# Fitting a helical minibinder to a DeoR family regulator

How can a small helical protein cover a surface that mixes acidic side chains, nonpolar patches and exposed backbone? Burying nonpolar groups is generally favorable, but polar groups that lose their water need new partners. This site, on a DeoR family transcriptional regulator from Eubacteriales, poses that problem to a 71-residue binder. All structures and binding effects described here come from computational prediction, and none from experiment.

Target sequence: MEVEFLTADTNLPPCLPLPWAMLGLPVSSTAKVMYARLLDAALAAGAEDANGIIFTRCPIVELAGALGRSAMTVKRALRELEDAGLLLRVRQGFGEPNKIYVLIPRDAQKQDCRQAAGPV

Starting binder: SAEEVKKLIKQFQQFLNNKIEELKDDKKEIAKKNGAAGDQSKKNKKAAREALQALMPAYQKLVDMYLALKQ

Each round makes one substitution in the reference, the best design so far, which at first is the starting binder.

## The binder's second helix

Problem 1. Summarize the predicted binding consequence of A to N at position 48.

Solution. Essentially unaltered binding is predicted, and the reference stays. A methyl side chain becomes a polar amide, but neither design can be placed reliably on the target, so there are no contacts to compare.

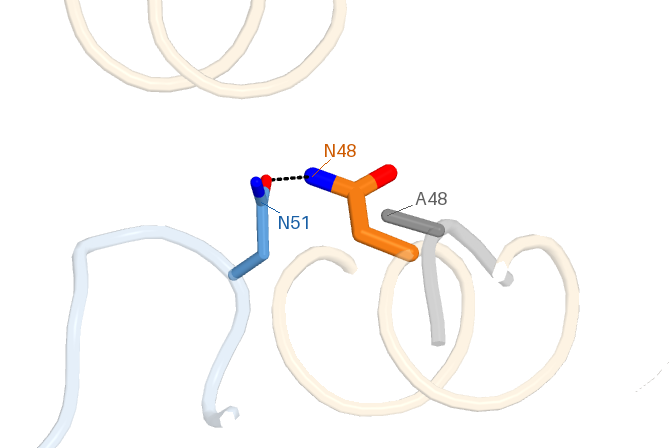
A to N at position 48 with target N51, showing the old side chain in gray, the new one in orange and the target in blue. Here and below, any dashes link polar atoms that lie close in one sampled model; the text counts only contacts that most of the models share.

Problem 2. Would K to R at position 45 make a stronger or a weaker candidate?

Solution. Neither; it seems equivalent in the model and is not kept. Arginine preserves the positive charge, and the binder's placement remains uncertain.

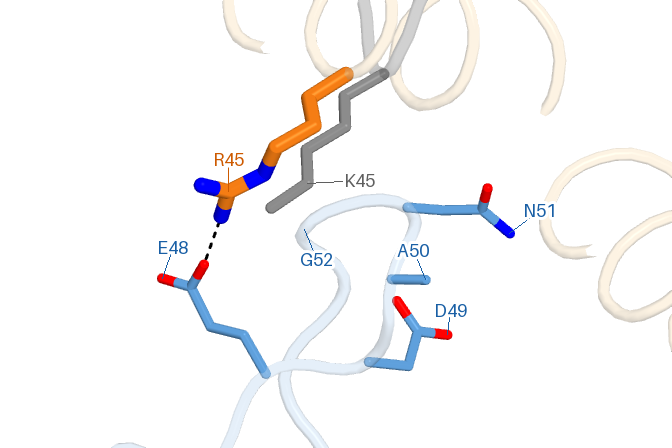
K to R at position 45, with target E48 through G52.

Problem 3. Relative to the reference, would K to F at position 45 be expected to raise or lower binding?

Solution. Lower it, the model suggests, so lysine stays. Since arginine is tolerated and an aromatic ring fares worse, this position may prefer a charged or polar residue, though no dependable contacts support that inference.

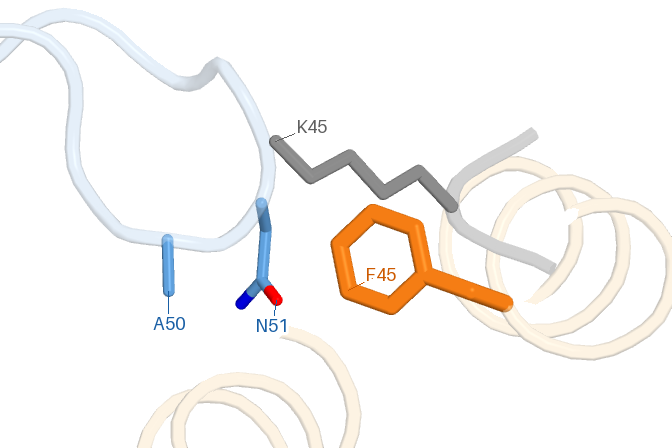
K to F at position 45, with target A50 and N51 and the old binder laid onto the new pose.

Problem 4. What does Y to Q at position 59 mean for predicted binding?

Solution. Predicted binding is reduced, and tyrosine is retained. The substitution trades a broad aromatic surface for a flexible amide, but without a settled pose the loss cannot be traced to a contact.

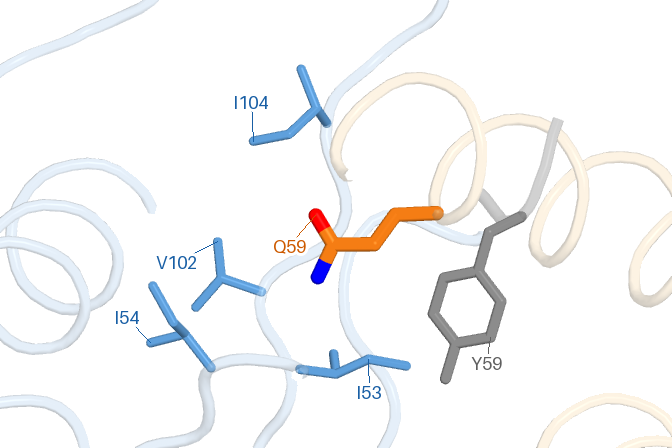
Y to Q at position 59, with target I53, I54, V102 and I104 and the old binder laid onto the new pose.

Problem 5. Is the candidate stronger or weaker with Q to E at position 60?

Solution. Weaker, it seems from the prediction, so glutamine stays. Glutamate has a similar shape but adds a negative charge. Both placements are too uncertain to explain the result.

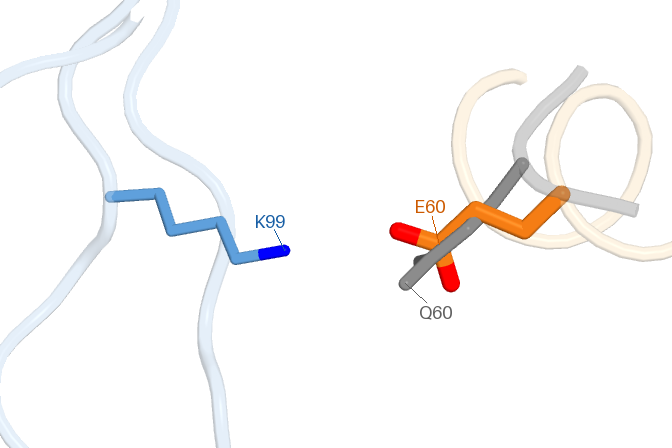
Q to E at position 60, with target K99 and the old binder laid onto the new pose.

## The target's loops at N51 and G85

Problem 6. Would K to G at position 24, in the first helix, be expected to raise or lower binding?

Solution. Raise it, according to the model, and this variant becomes the reference. The binder now takes a defined pose, with its G24 backbone hydrogen bonded to target N51. Glycine usually costs helix stability, but removing the long side chain may let the helix approach the target loop closely.

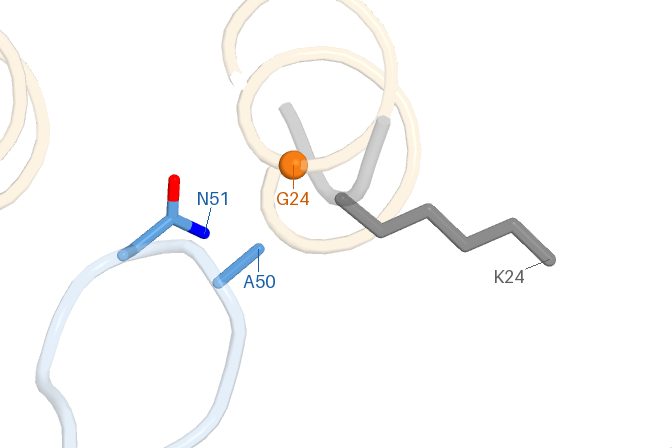
K to G at position 24, with target A50 and N51.

Problem 7. Summarize the predicted consequence of Y to Q at position 59, now that the binder carries G24.

Solution. Greatly reduced binding is predicted, and tyrosine stays. In the reference, binder Y59 rests against target G85 and L103; with glutamine, the pose becomes unreliable. Because glycine leaves the target backbone exposed, a flat ring probably covers this spot better than an amide can.

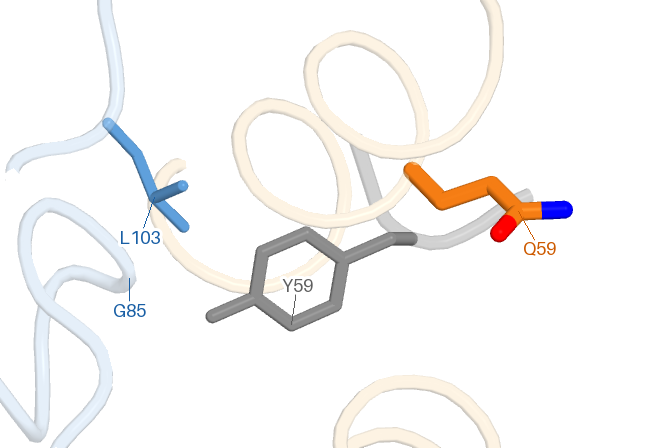
Y to Q at position 59, with target G85 and L103 and the variant laid onto the earlier design's pose.

Problem 8. Would L to V at position 23, in the first helix, give a stronger or a weaker candidate?

Solution. Weaker, by prediction, so leucine remains. Binder L23 only grazes target N51, yet with valine the binder has no clear placement. So slight a contact explains little; the cause may be that valine, branched next to the backbone, suits helices less well.

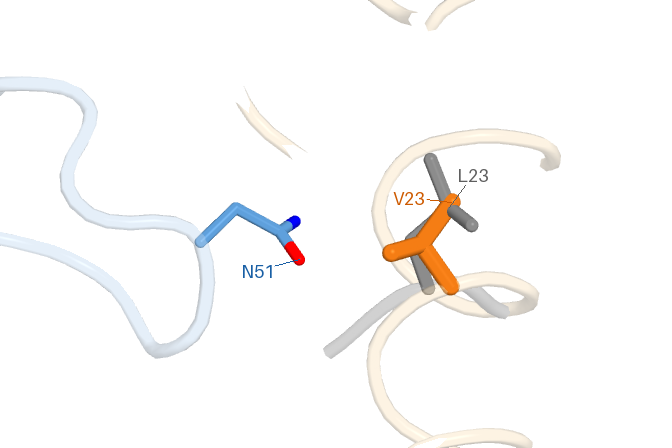
L to V at position 23, with target N51.

## Along the binder's first helix

Problem 9. Should Q to Y at position 13 raise or lower predicted binding?

Solution. Lower it, most likely, and the reference is unchanged. Binder Q13 hydrogen bonds to the backbone of target E82 and lies against target L88. With tyrosine, the model no longer settles on a pose, perhaps because the bulky ring cannot put a hydrogen bond donor in the same place.

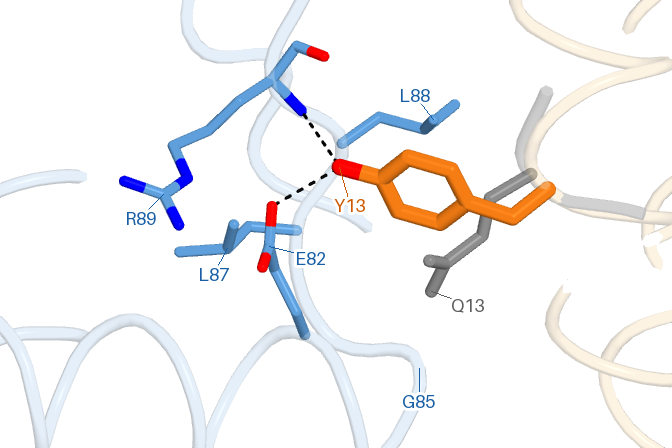
Q to Y at position 13, with target E82, G85, L87, L88 and R89.

Problem 10. What is the predicted binding consequence of K to L at position 6?

Solution. Enhanced binding is predicted, and L6 joins G24 in the reference. Lysine both lies against target D83 and forms a salt bridge with it, while leucine keeps only the close contact. An exposed salt bridge often contributes little, and leucine may make up for it by stabilizing the helix, but the contacts alone do not explain the gain.

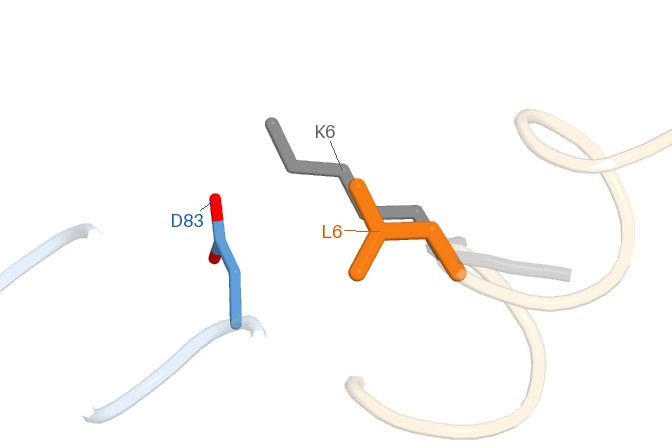
K to L at position 6, with target D83.

Problem 11. Does K to Q at position 27 make a stronger or a weaker candidate?

Solution. Much stronger, the model indicates, and the substitution is carried forward. Lysine touches target N51 and hydrogen bonds to it. Glutamine does both and also meets target A50. A shorter, neutral side chain plausibly fits this loop more snugly and is easier to withdraw from water.

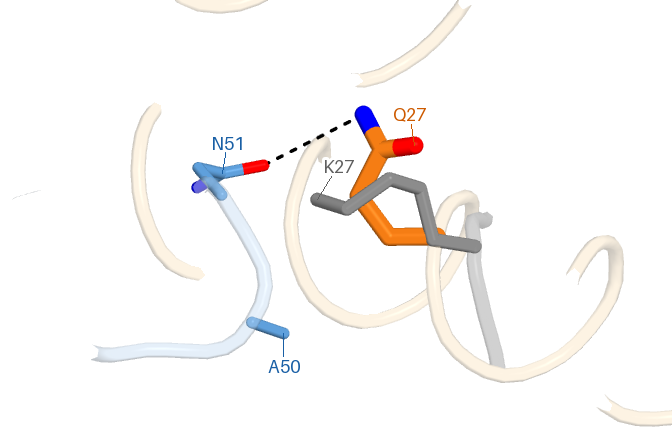
K to Q at position 27, with target A50 and N51.

Problem 12. Would N to D at position 17 be expected to raise or lower binding?

Solution. Lower it, in the model, so aspartate is not adopted. Asparagine hydrogen bonds to the backbone of target R89 and touches target V90. Aspartate exchanges both for a salt bridge with target R91, while binder L52 gains contact with target I53. Apparently these gains do not repay the lost fit against the strand.

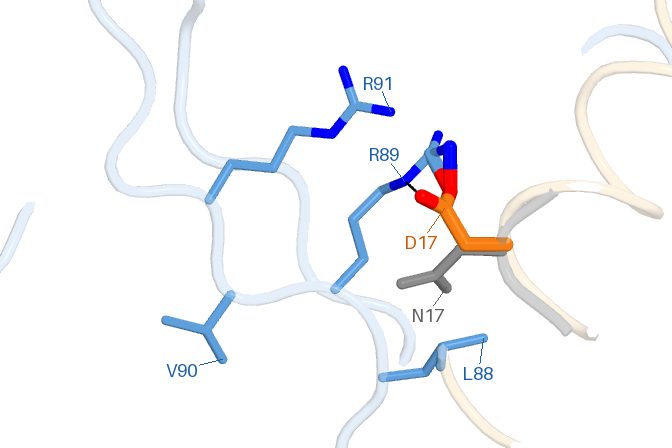
N to D at position 17, with target L88, R89, V90 and R91.

Problem 13. Summarize the predicted binding consequence of N to I at position 17.

Solution. Predicted binding is enhanced, and I17 enters the reference. Isoleucine gives up the hydrogen bond to target R89 but still sits against target V90. Aspartate loses that same bond with the opposite outcome, which suggests that nonpolar contact with the valine matters more here than the bond does.

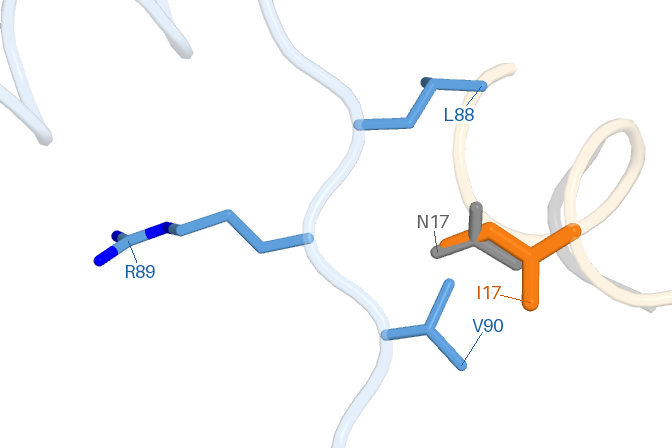
N to I at position 17, with target L88, R89 and V90.

Problem 14. Would L to Q at position 23 yield a stronger or a weaker candidate?

Solution. Weaker, it seems from the computation, and leucine stays. Either residue merely brushes target N51, but binder Q27 loses its close fit against that asparagine. Position 23 may therefore act indirectly, by supporting its neighbor one helical turn away.

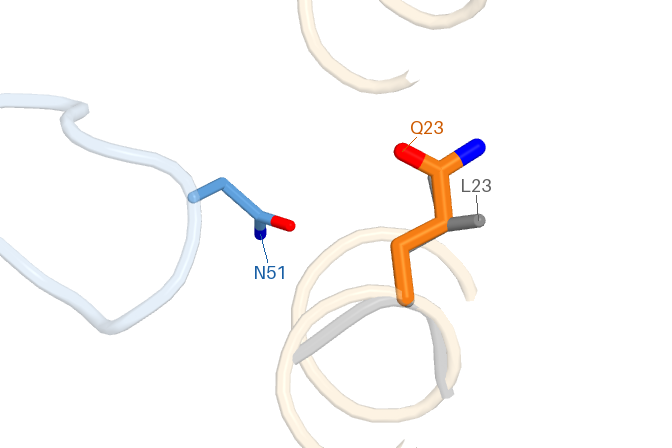
L to Q at position 23, with target N51.

Problem 15. Relative to the reference, would L to F at position 23 be expected to raise or lower binding?

Solution. Neither; predicted binding is about the same, so the reference keeps leucine. Phenylalanine also makes only marginal contact with target N51. Binder Q27 regains a hydrogen bond to N51 that the current reference lacks, without evident benefit. Taken with valine and glutamine, this suggests a preference for a large nonpolar side chain.

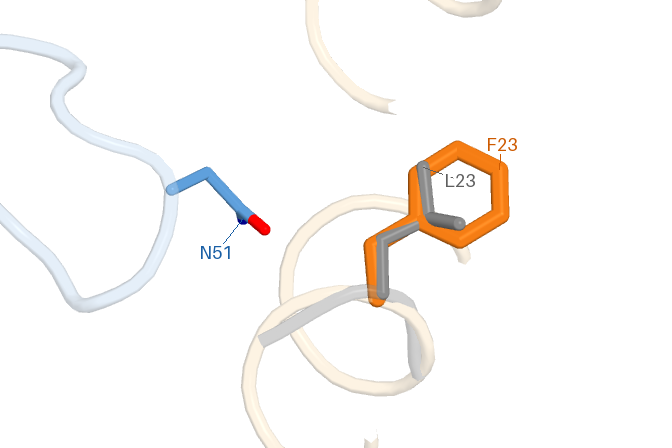
L to F at position 23, with target N51.

## Around the target's helical residues E82 to A84

Problem 16. What does L to W at position 67, in the second helix, mean for predicted binding?

Solution. Reduced binding is predicted, so leucine is retained. Both side chains lie against target P26 and A84, but with tryptophan, binder Y66 loses contact with target D83. The large ring finds no new partner and may nudge this end of the helix out of place.

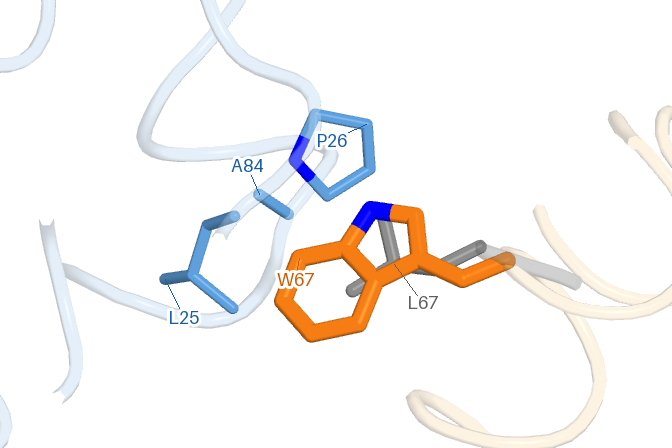
L to W at position 67, with target L25, P26 and A84.

Problem 17. Is the candidate stronger or weaker with Q to E at position 13?

Solution. Far weaker, by prediction, and glutamine stays. Glutamate still touches target L88, but it lacks the amide donor and loses the hydrogen bond to the backbone of target E82. The damage spreads: binder L6 leaves target D83, binder K10 loses its salt bridge with target E82, and binder Y59 loses its hydrogen bond to the backbone of target G85. A negative charge facing a carbonyl, near acidic side chains, probably shifts both helices.

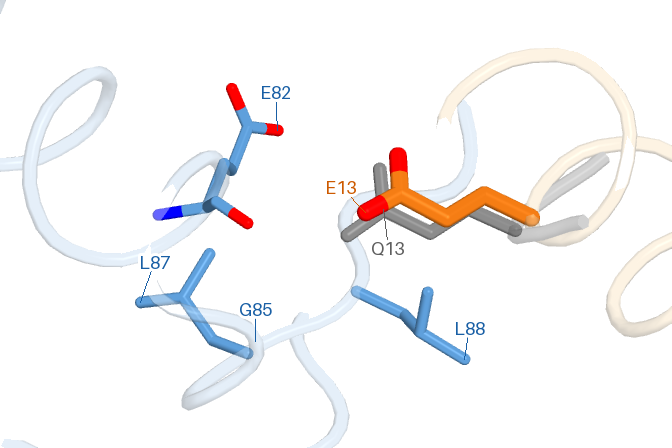
Q to E at position 13, with target E82, G85, L87 and L88.

## The whole interface

The best design is the reference from round 13, combining K to L at position 6, N to I at position 17, K to G at position 24 and K to Q at position 27. It is predicted to bind far better than the start, and its interface is modelled with confidence.

Final binder: SAEEVLKLIKQFQQFLINKIEELGDDQKEIAKKNGAAGDQSKKNKKAAREALQALMPAYQKLVDMYLALKQ

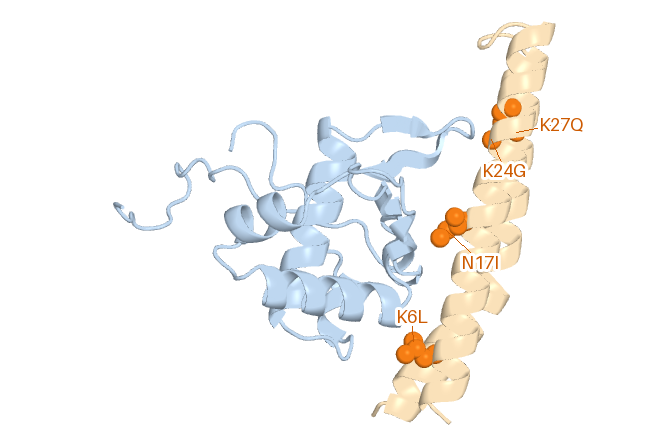
The final complex, with the target in pale blue, the binder in pale orange and side chains that differ from the start as orange spheres.

On the binder's first helix, the predictions favor glycine at 24 and glutamine at 27, rather than lysines, against the target's A50 and N51 loop. They favor nonpolar isoleucine at 17 against target V90, leucine at 6 beside target D83, and a neutral amide donor at 13 for the backbone of target E82. Position 23 does best with leucine or phenylalanine.

On the second helix, they favor tyrosine at 59 over target G85 and L103, and a moderately sized leucine at 67 against target P26 and A84. Other modelled contacts go untested, including binder K10 with target E82 and D83, binder I20 with target N51 and Y101, and binder R49 with target N51 and I53.

The predictions weigh most heavily against a negative charge at 13 and loss of the ring at 59. They also disfavor aspartate at 17, valine or glutamine at 23, and bulky aromatics at 13 or 67, along with phenylalanine at 45 and glutamate at 60, where the structural reasons remain unclear.